# Annotated walk-through: a minibinder for the Rieske domain of translocon component 52

The target is the Rieske domain of the protochlorophyllide-dependent translocon component 52, a chloroplast protein from Arabidopsis thaliana.

Target sequence: WYPVMPICDLDKKVPHGKKVMGIDLVVWWDRNEKQWKVMDDTCPHRLAPLSDGRIDQWGRLQCVYHGWCFNGSGDCKLIPQAPPDGPPVHTFKQACVAVYPSTVQHEIIWF

Starting design, a 71-residue minibinder: QRRRERRRARLLRLFQRYLRENGIPPLTPEQEERFARIIDDIFDEFGLDSENIPYDMLAIIFRVIARLIAQ

Folding the sequences together gives this model.
Amino acid sequence: WYPVMPICDLDKKVPHGKKVMGIDLVVWWDRNEKQWKVMDDTCPHRLAPLSDGRIDQWGRLQCVYHGWCFNGSGDCKLIPQAPPDGPPVHTFKQACVAVYPSTVQHEIIWF
Amino acid sequence: QRRRERRRARLLRLFQRYLRENGIPPLTPEQEERFARIIDDIFDEFGLDSENIPYDMLAIIFRVIARLIAQ
Repeated sequence: WYPVMPICDLDKKVPHGKKVMGIDLVVWWDRNEKQWKVMDDTCPHRLAPLSDGRIDQWGRLQCVYHGWCFNGSGDCKLIPQAPPDGPPVHTFKQACVAVYPSTVQHEIIWF
Repeated sequence: QRRRERRRARLLRLFQRYLRENGIPPLTPEQEERFARIIDDIFDEFGLDSENIPYDMLAIIFRVIARLIAQ
């Protein structure tokens, strides 16, 4: 386990970026699962940092570039430009973001 | 034991350095004992190695301990 950030430095309303052991991470609060999440900071669409994005009204992590949304499992839930009659968004494996195992202990996020 | 005492001594020296770098007053003897108990709990729980942990990661742990001791 590696310490990532103290909880006192985190705002549940926004994503946070951190590099740990050479890995670019996004740390964000998933209010649907009621958990802090540690994921790859790279949006699979255009490689923009997910930490530059926002948390949408549904509690999803939204990329700043084209608004792709991800849940706390790293599944893409919205591609705003996707045709409504095309394949369901969740079937695109290339659209997933890696999620690291994480825990909160001693008021610190560890991954 | 002696290994735990060496770990405590090393981590206390590093914590005192952290406090100086952040403009925080030195610990009282009572605060040093409280630090020792907290740091042992964290290092034992996560199996951390005081000889091989980067200072940047230690600083995260030290920031939390400094807040707890200040309460």

Every structure and every binding outcome below was computed by a prediction model, and none was measured in an assay.

## Helix 2, helix 3 and the loop between them

The first step made two mutations in the binder, I42→V on helix 2 and I60→V on helix 3. Each trims a branched, greasy side chain by one carbon. The starting design had no confidently predicted placement on the target, so neither isoleucine could be assigned a contact. The I42→V, I60→V variant was predicted to bind on par with the starting design, which therefore stayed the best design so far. The valines could not be placed with confidence either, so the contacts offer no explanation.

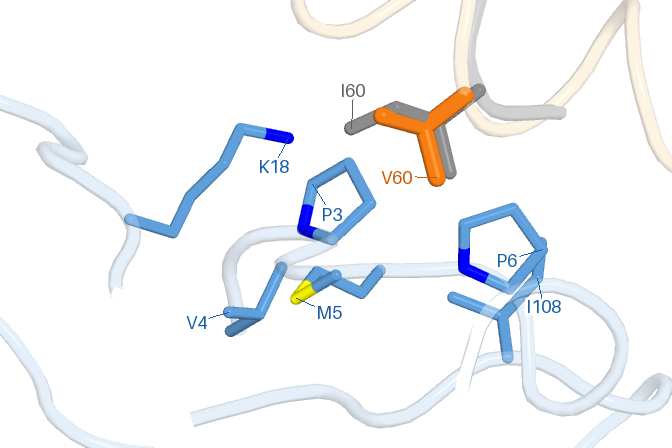
Close-up of I60→V, with the old side chain in gray, the new one in orange and target residues P3, V4, M5, P6, K18 and I108 in blue. These views use one predicted model apiece and draw its polar contacts as dashes; the description keeps to bonds found in a majority of the models.

The second step changed binder residue F46, on helix 2, to methionine (F46→M). The old phenylalanine had no dependable contacts to describe. Once F46→M was in the sequence, predicted affinity was far higher, and this variant became the best design so far. M46 now lay against W1, Q105 and W110 of the target. A likely reason is that methionine, flexible and greasy, fits between two tryptophans more easily than a rigid ring does.

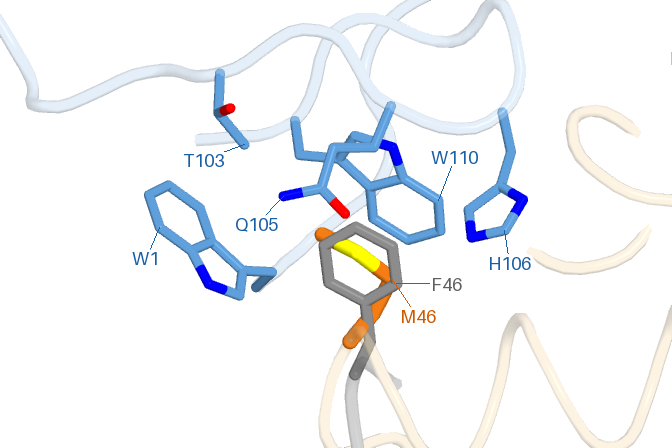
Close-up of F46→M beside target residues W1, T103, Q105, H106 and W110.

The third step combined L48→Y, in the loop after helix 2, with R67→Y and L68→K on helix 3. In the best design so far, L48 rested on the target's W110, R67 on its C8, and L68 made only slight contact with its E107. With the three mutations in place, predicted binding fell sharply, and they were dropped. Y48 moved to W1, Y2 and P3, Y67 lost its hold on the target, and K68 formed a salt bridge with E107. That new charge pair evidently did not make up for the rest, though the step cannot say which mutation did the harm.

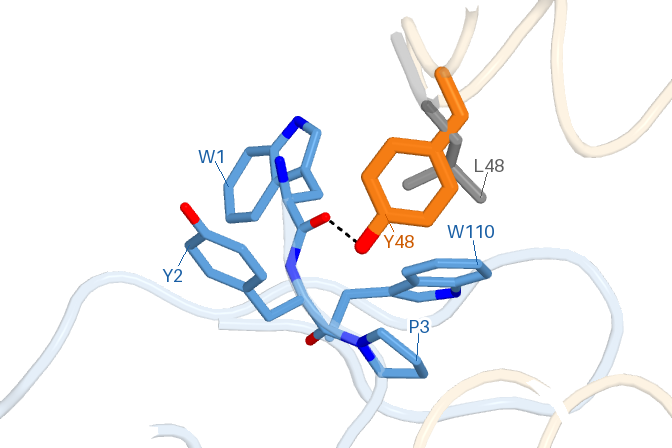
Close-up of L48→Y beside target residues W1, Y2, P3 and W110.

The fourth step paired two helix 3 mutations, M57→Q and I60→V. M57 had been touching Y2, P3 and M21 of the target, and I60 had been touching P3, M5 and P6. The M57→Q, I60→V variant was predicted to bind more strongly than the best design so far, and it took over that place. Q57 kept only P3, while V60 kept its contacts and added V4. Nearby, the binder's R63 now reached P6 and D9. Perhaps the slimmer valine let the helix settle closer, but the two mutations were not tested apart.

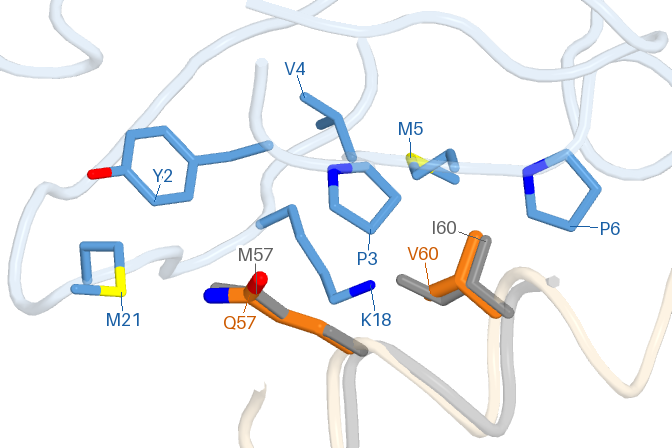
Close-up of M57→Q and I60→V beside target residues Y2, P3, V4, M5, P6, K18 and M21.

The fifth step changed I53, in the loop leading to helix 3, to methionine (I53→M). I53 had no lasting contact with the target. Once I53→M was in the sequence, predicted affinity was essentially unchanged, and the mutation was not kept. M53 did not reach the target either, which fits the flat result.

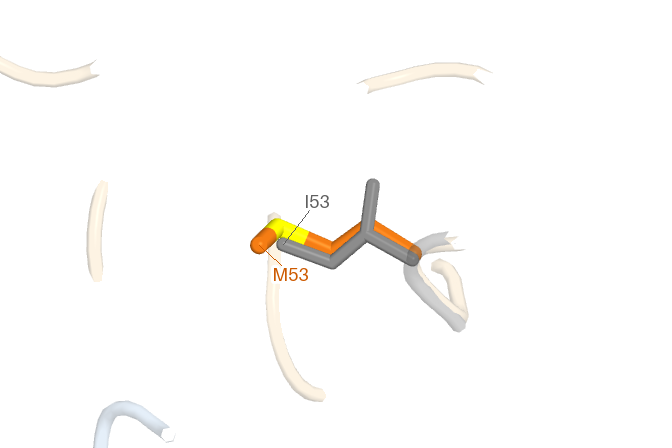
Close-up of I53→M, where no target residue is close enough to be drawn.

## The length of helix 3, and I42 with L48

The sixth step mutated two arginines on helix 3, R63→W and R67→M. R63 lay against the target's P6 and D9 and formed a salt bridge with D9, while R67 lay against C8. With both mutations in place, predicted binding fell by a large margin, and the best design so far stood. W63 still touched P6 but had lost D9, and M67 no longer held on to anything. The likeliest reason is charge: tryptophan cannot pair with an aspartate as arginine can.

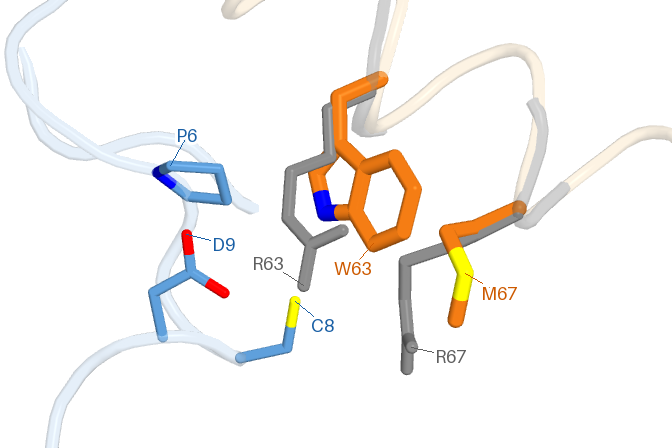
Close-up of R63→W and R67→M beside target residues P6, C8 and D9.

The seventh step made I42→T on helix 2 and L48→E in the loop. I42 had been resting on H106 and W110 of the target, and L48 on W110. The I42→T, L48→E variant was predicted to bind far more weakly than the best design so far, and it was set aside. The model no longer placed either residue with confidence. Putting a negative charge where leucine had met a tryptophan is a plausible cause, although the threonine changed at the same time.

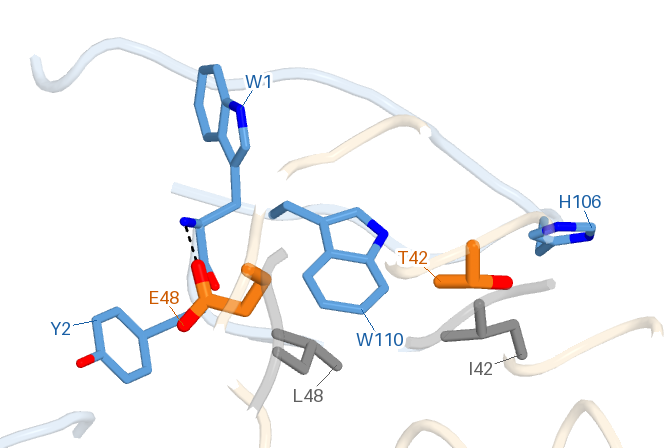
Close-up of I42→T and L48→E beside target residues W1, Y2, H106 and W110.

The eighth step put larger greasy side chains at the same two positions, I42→M and L48→F. The starting contacts were as before: I42 on the target's H106 and W110, L48 on W110. Once these mutations were in the sequence, predicted affinity was lower, and they were not carried forward. Both new residues kept the old contacts, and the binder's I53 and V60 gained P3 and I108. In exchange, M46 lost H106 and Q57 lost P3. The added bulk may have nudged the neighbors out of place.

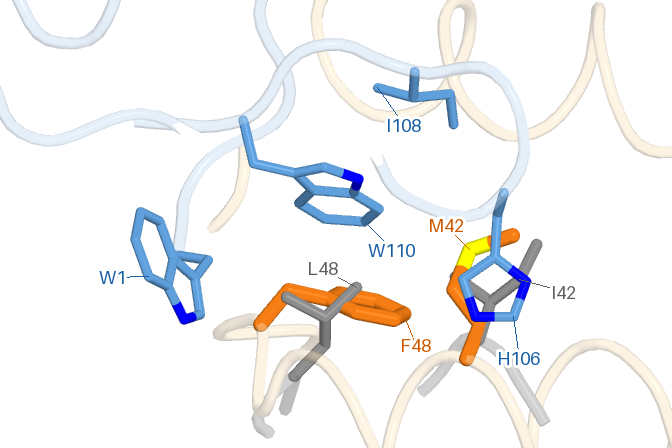
Close-up of I42→M and L48→F beside target residues W1, H106, I108 and W110.

The ninth step returned to helix 3 with V64→A and R67→H. V64 had been touching the target's P6 and I108, and R67 its C8. With V64→A and R67→H in place, predicted binding rose, and the pair joined the best design so far. A64 kept only I108, H67 stayed on C8, and R63 now reached C8 as well. M46 lost H106 and V60 lost P6, so the gain did not come from a larger number of contacts. Smaller side chains may simply have let this stretch sit more comfortably.

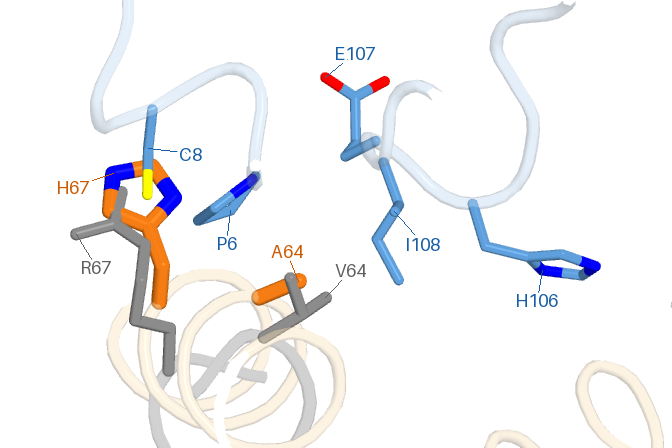
Close-up of V64→A and R67→H beside target residues P6, C8, H106, E107 and I108.

## Around E45 on helix 2

The tenth step was E45→F, on helix 2. E45 had made a hydrogen bond to the target's H106. The E45→F variant was predicted to bind more weakly than the best design so far, which was kept. F45 covered W1, T103, Q105 and W110, but M46 gave up W1 and Q105, and L48 gave up W110. Elsewhere, I38 and L68 picked up H106, and L68 also touched E107. The ring seems to have taken its neighbors' places while losing a polar partner.

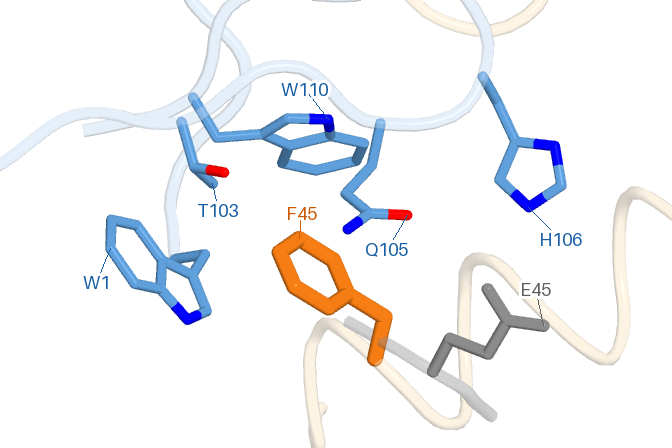
Close-up of E45→F beside target residues W1, T103, Q105, H106 and W110.

The eleventh step joined E45→H and M46→V on helix 2 with I61→V on helix 3. E45 held its hydrogen bond to the target's H106, M46 lay against W1, Q105 and W110, and I61 against P3, I108 and W110. Once the three were in the sequence, predicted affinity was far lower, and none was kept. H45 made no lasting contact, V46 held all three of its partners, and V61 lost W110. The binder's I38 and D41 turned to H106, D41 with a hydrogen bond. Losing the E45 bond probably mattered, but the three mutations cannot be separated.

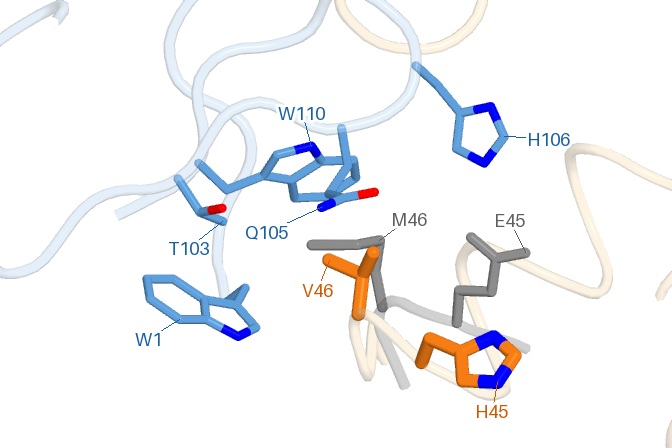
Close-up of E45→H and M46→V beside target residues W1, T103, Q105, H106 and W110.

The twelfth step made D41→A and I42→T, neighbors on helix 2. D41 only grazed the target's H106, while I42 rested on H106 and W110. With both mutations in place, predicted binding stayed about level, and the best design so far was left as it was. A41 and T42 kept the contacts of the residues they replaced. L68 gained E107, while V60 lost V4 and R63 lost its packing against D9. Threonine still has a methyl group to offer, which may be why it was tolerated here.

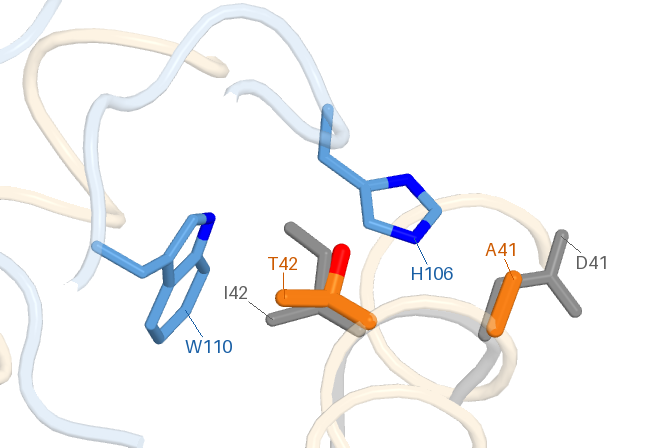
Close-up of D41→A and I42→T beside target residues H106 and W110.

## H67, R63 and their surroundings

The thirteenth step combined N52→A, in the loop, with H67→R, which restored the original arginine on helix 3. N52 had no lasting contact with the target, and H67 lay against C8. The N52→A, H67→R variant was predicted to bind more weakly than the best design so far, so histidine stayed. R67 still touched C8, and the only listed loss was V60's contact with V4. The contacts explain little here, though the result agrees with the earlier gain when histidine came in alongside V64→A.

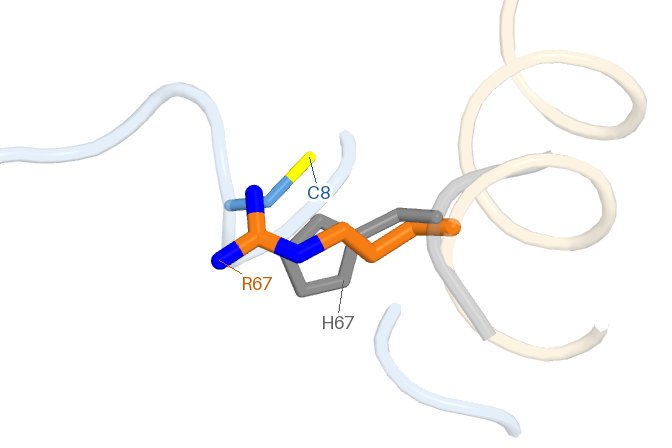
Close-up of H67→R beside target residue C8.

The fourteenth step made D41→S on helix 2 and I61→M and R63→M on helix 3. D41 grazed the target's H106, I61 touched P3, I108 and W110, and R63 touched P6, C8 and D9, with a salt bridge to D9. Once these mutations were in the sequence, predicted affinity was far lower, and all three were discarded. S41 grazed H106 as before, M61 lost P3, and M63 kept P6 and C8 but not D9. As with R63→W, an uncharged side chain could not maintain the salt bridge, which is the likeliest single reason.

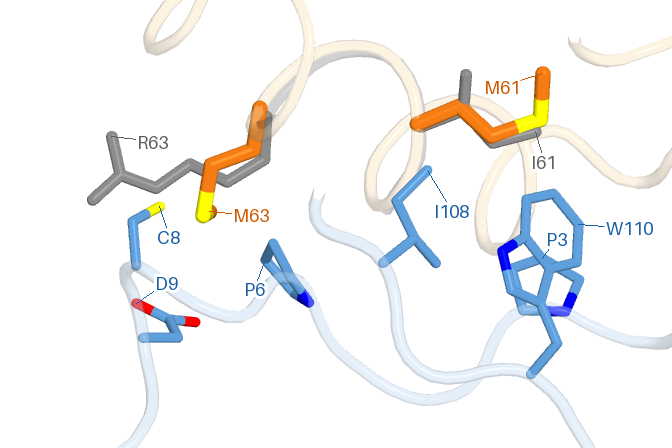
Close-up of I61→M and R63→M beside target residues P3, P6, C8, D9, I108 and W110.

The fifteenth step brought together R34→E and D41→A on helix 2 and L68→R on helix 3. R34 was clear of the target, D41 grazed H106, and L68 lightly touched H106 and E107. With the three mutations in place, predicted binding rose, and they became part of the best design so far. Yet the listed contacts did not change at any of the three positions. A positive R68 near the negative E107 may help through charge, but that is a guess, and the credit cannot be divided.

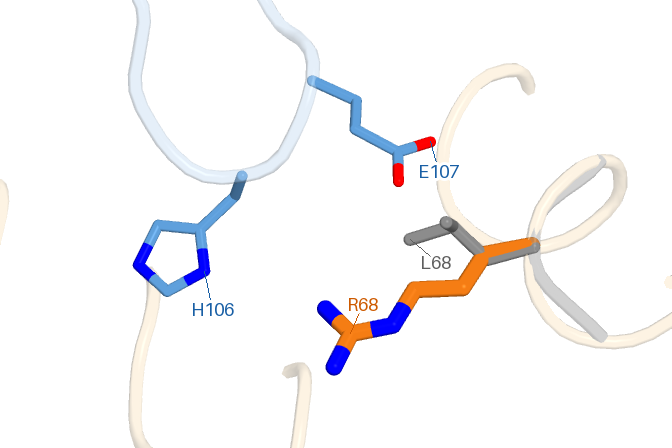
Close-up of L68→R beside target residues H106 and E107.

The sixteenth step made A41→L and E45→Y on helix 2. A41 made slight contact with the target's H106, and E45 hydrogen-bonded to it. The A41→L, E45→Y variant was predicted to bind more weakly than the best design so far, and it was not adopted. L41 touched H106 no more firmly than alanine had, and Y45 moved to Q105, leaving the bond to H106 behind. That loss is the likely reason, in line with the other changes at E45.

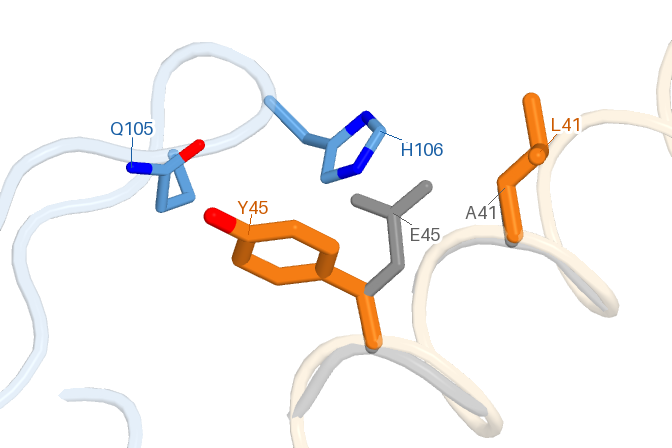
Close-up of A41→L and E45→Y beside target residues Q105 and H106.

The seventeenth step was A64→Y, on helix 3. A64 touched the target's I108. Once A64→Y was in the sequence, predicted affinity was lower, and alanine was retained. Y64 reached H106, E107 and I108, but I61 lost I108 and R63 lost C8. A large ring in a tight spot probably pushed its neighbors away.

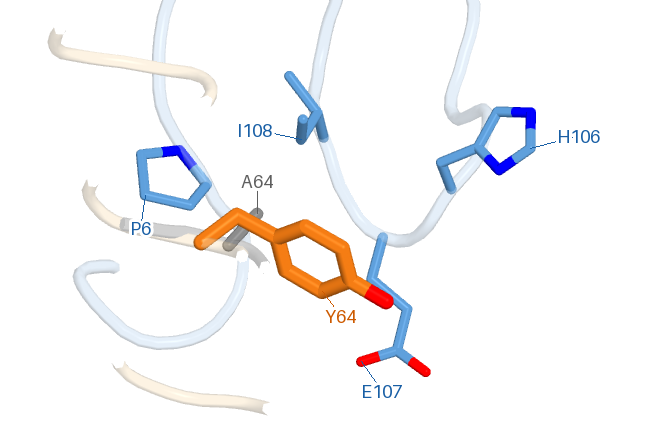
Close-up of A64→Y beside target residues P6, H106, E107 and I108.

The overall best was therefore the design from the fifteenth step, predicted to bind far better than the starting design and with a confidently predicted interface.

Final design: QRRRERRRARLLRLFQRYLRENGIPPLTPEQEEEFARIIDAIFDEMGLDSENIPYDQLAVIFRAIAHRIAQ

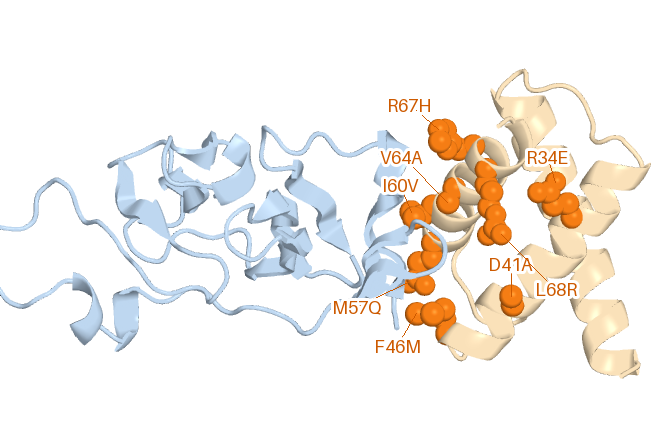
The whole final complex, with the target in pale blue, the binder in pale orange and the side chains that differ from the start as orange spheres.

## What this target wants from a binder

The predictions favor a greasy patch on the binder facing the target's W1, P3, I108 and W110. M46 is the clearest case, since F46→M alone brought a large predicted gain. L48 and I61 belong to the same patch. Every replacement tried at either one came in a losing combination, so keeping them is sensible but not proven. I42 looks more forgiving, as threonine was tolerated there alongside D41→A.

Two polar contacts deserve protection. E45 should stay a glutamate that can hydrogen-bond to the target's H106: phenylalanine alone was predicted to weaken binding, and histidine and tyrosine also lost in combinations. R63 should stay positively charged to pair with D9, because both variants without that charge fell far behind, though each carried other mutations.

Along helix 3, the predictions favor modest side chains: valine at 60, alanine at 64 and histidine at 67. Tyrosine at 64 was worse by itself even though it touched more of the target. The support for V60 and H67 comes only from combined changes, as does that for Q57, E34, A41 and R68.

What to avoid, then, is bulk that displaces neighbors, a negative charge against W110, and any trade of the E45 or R63 contacts for a larger greasy surface. A new contact is worth only as much as the contacts it leaves intact.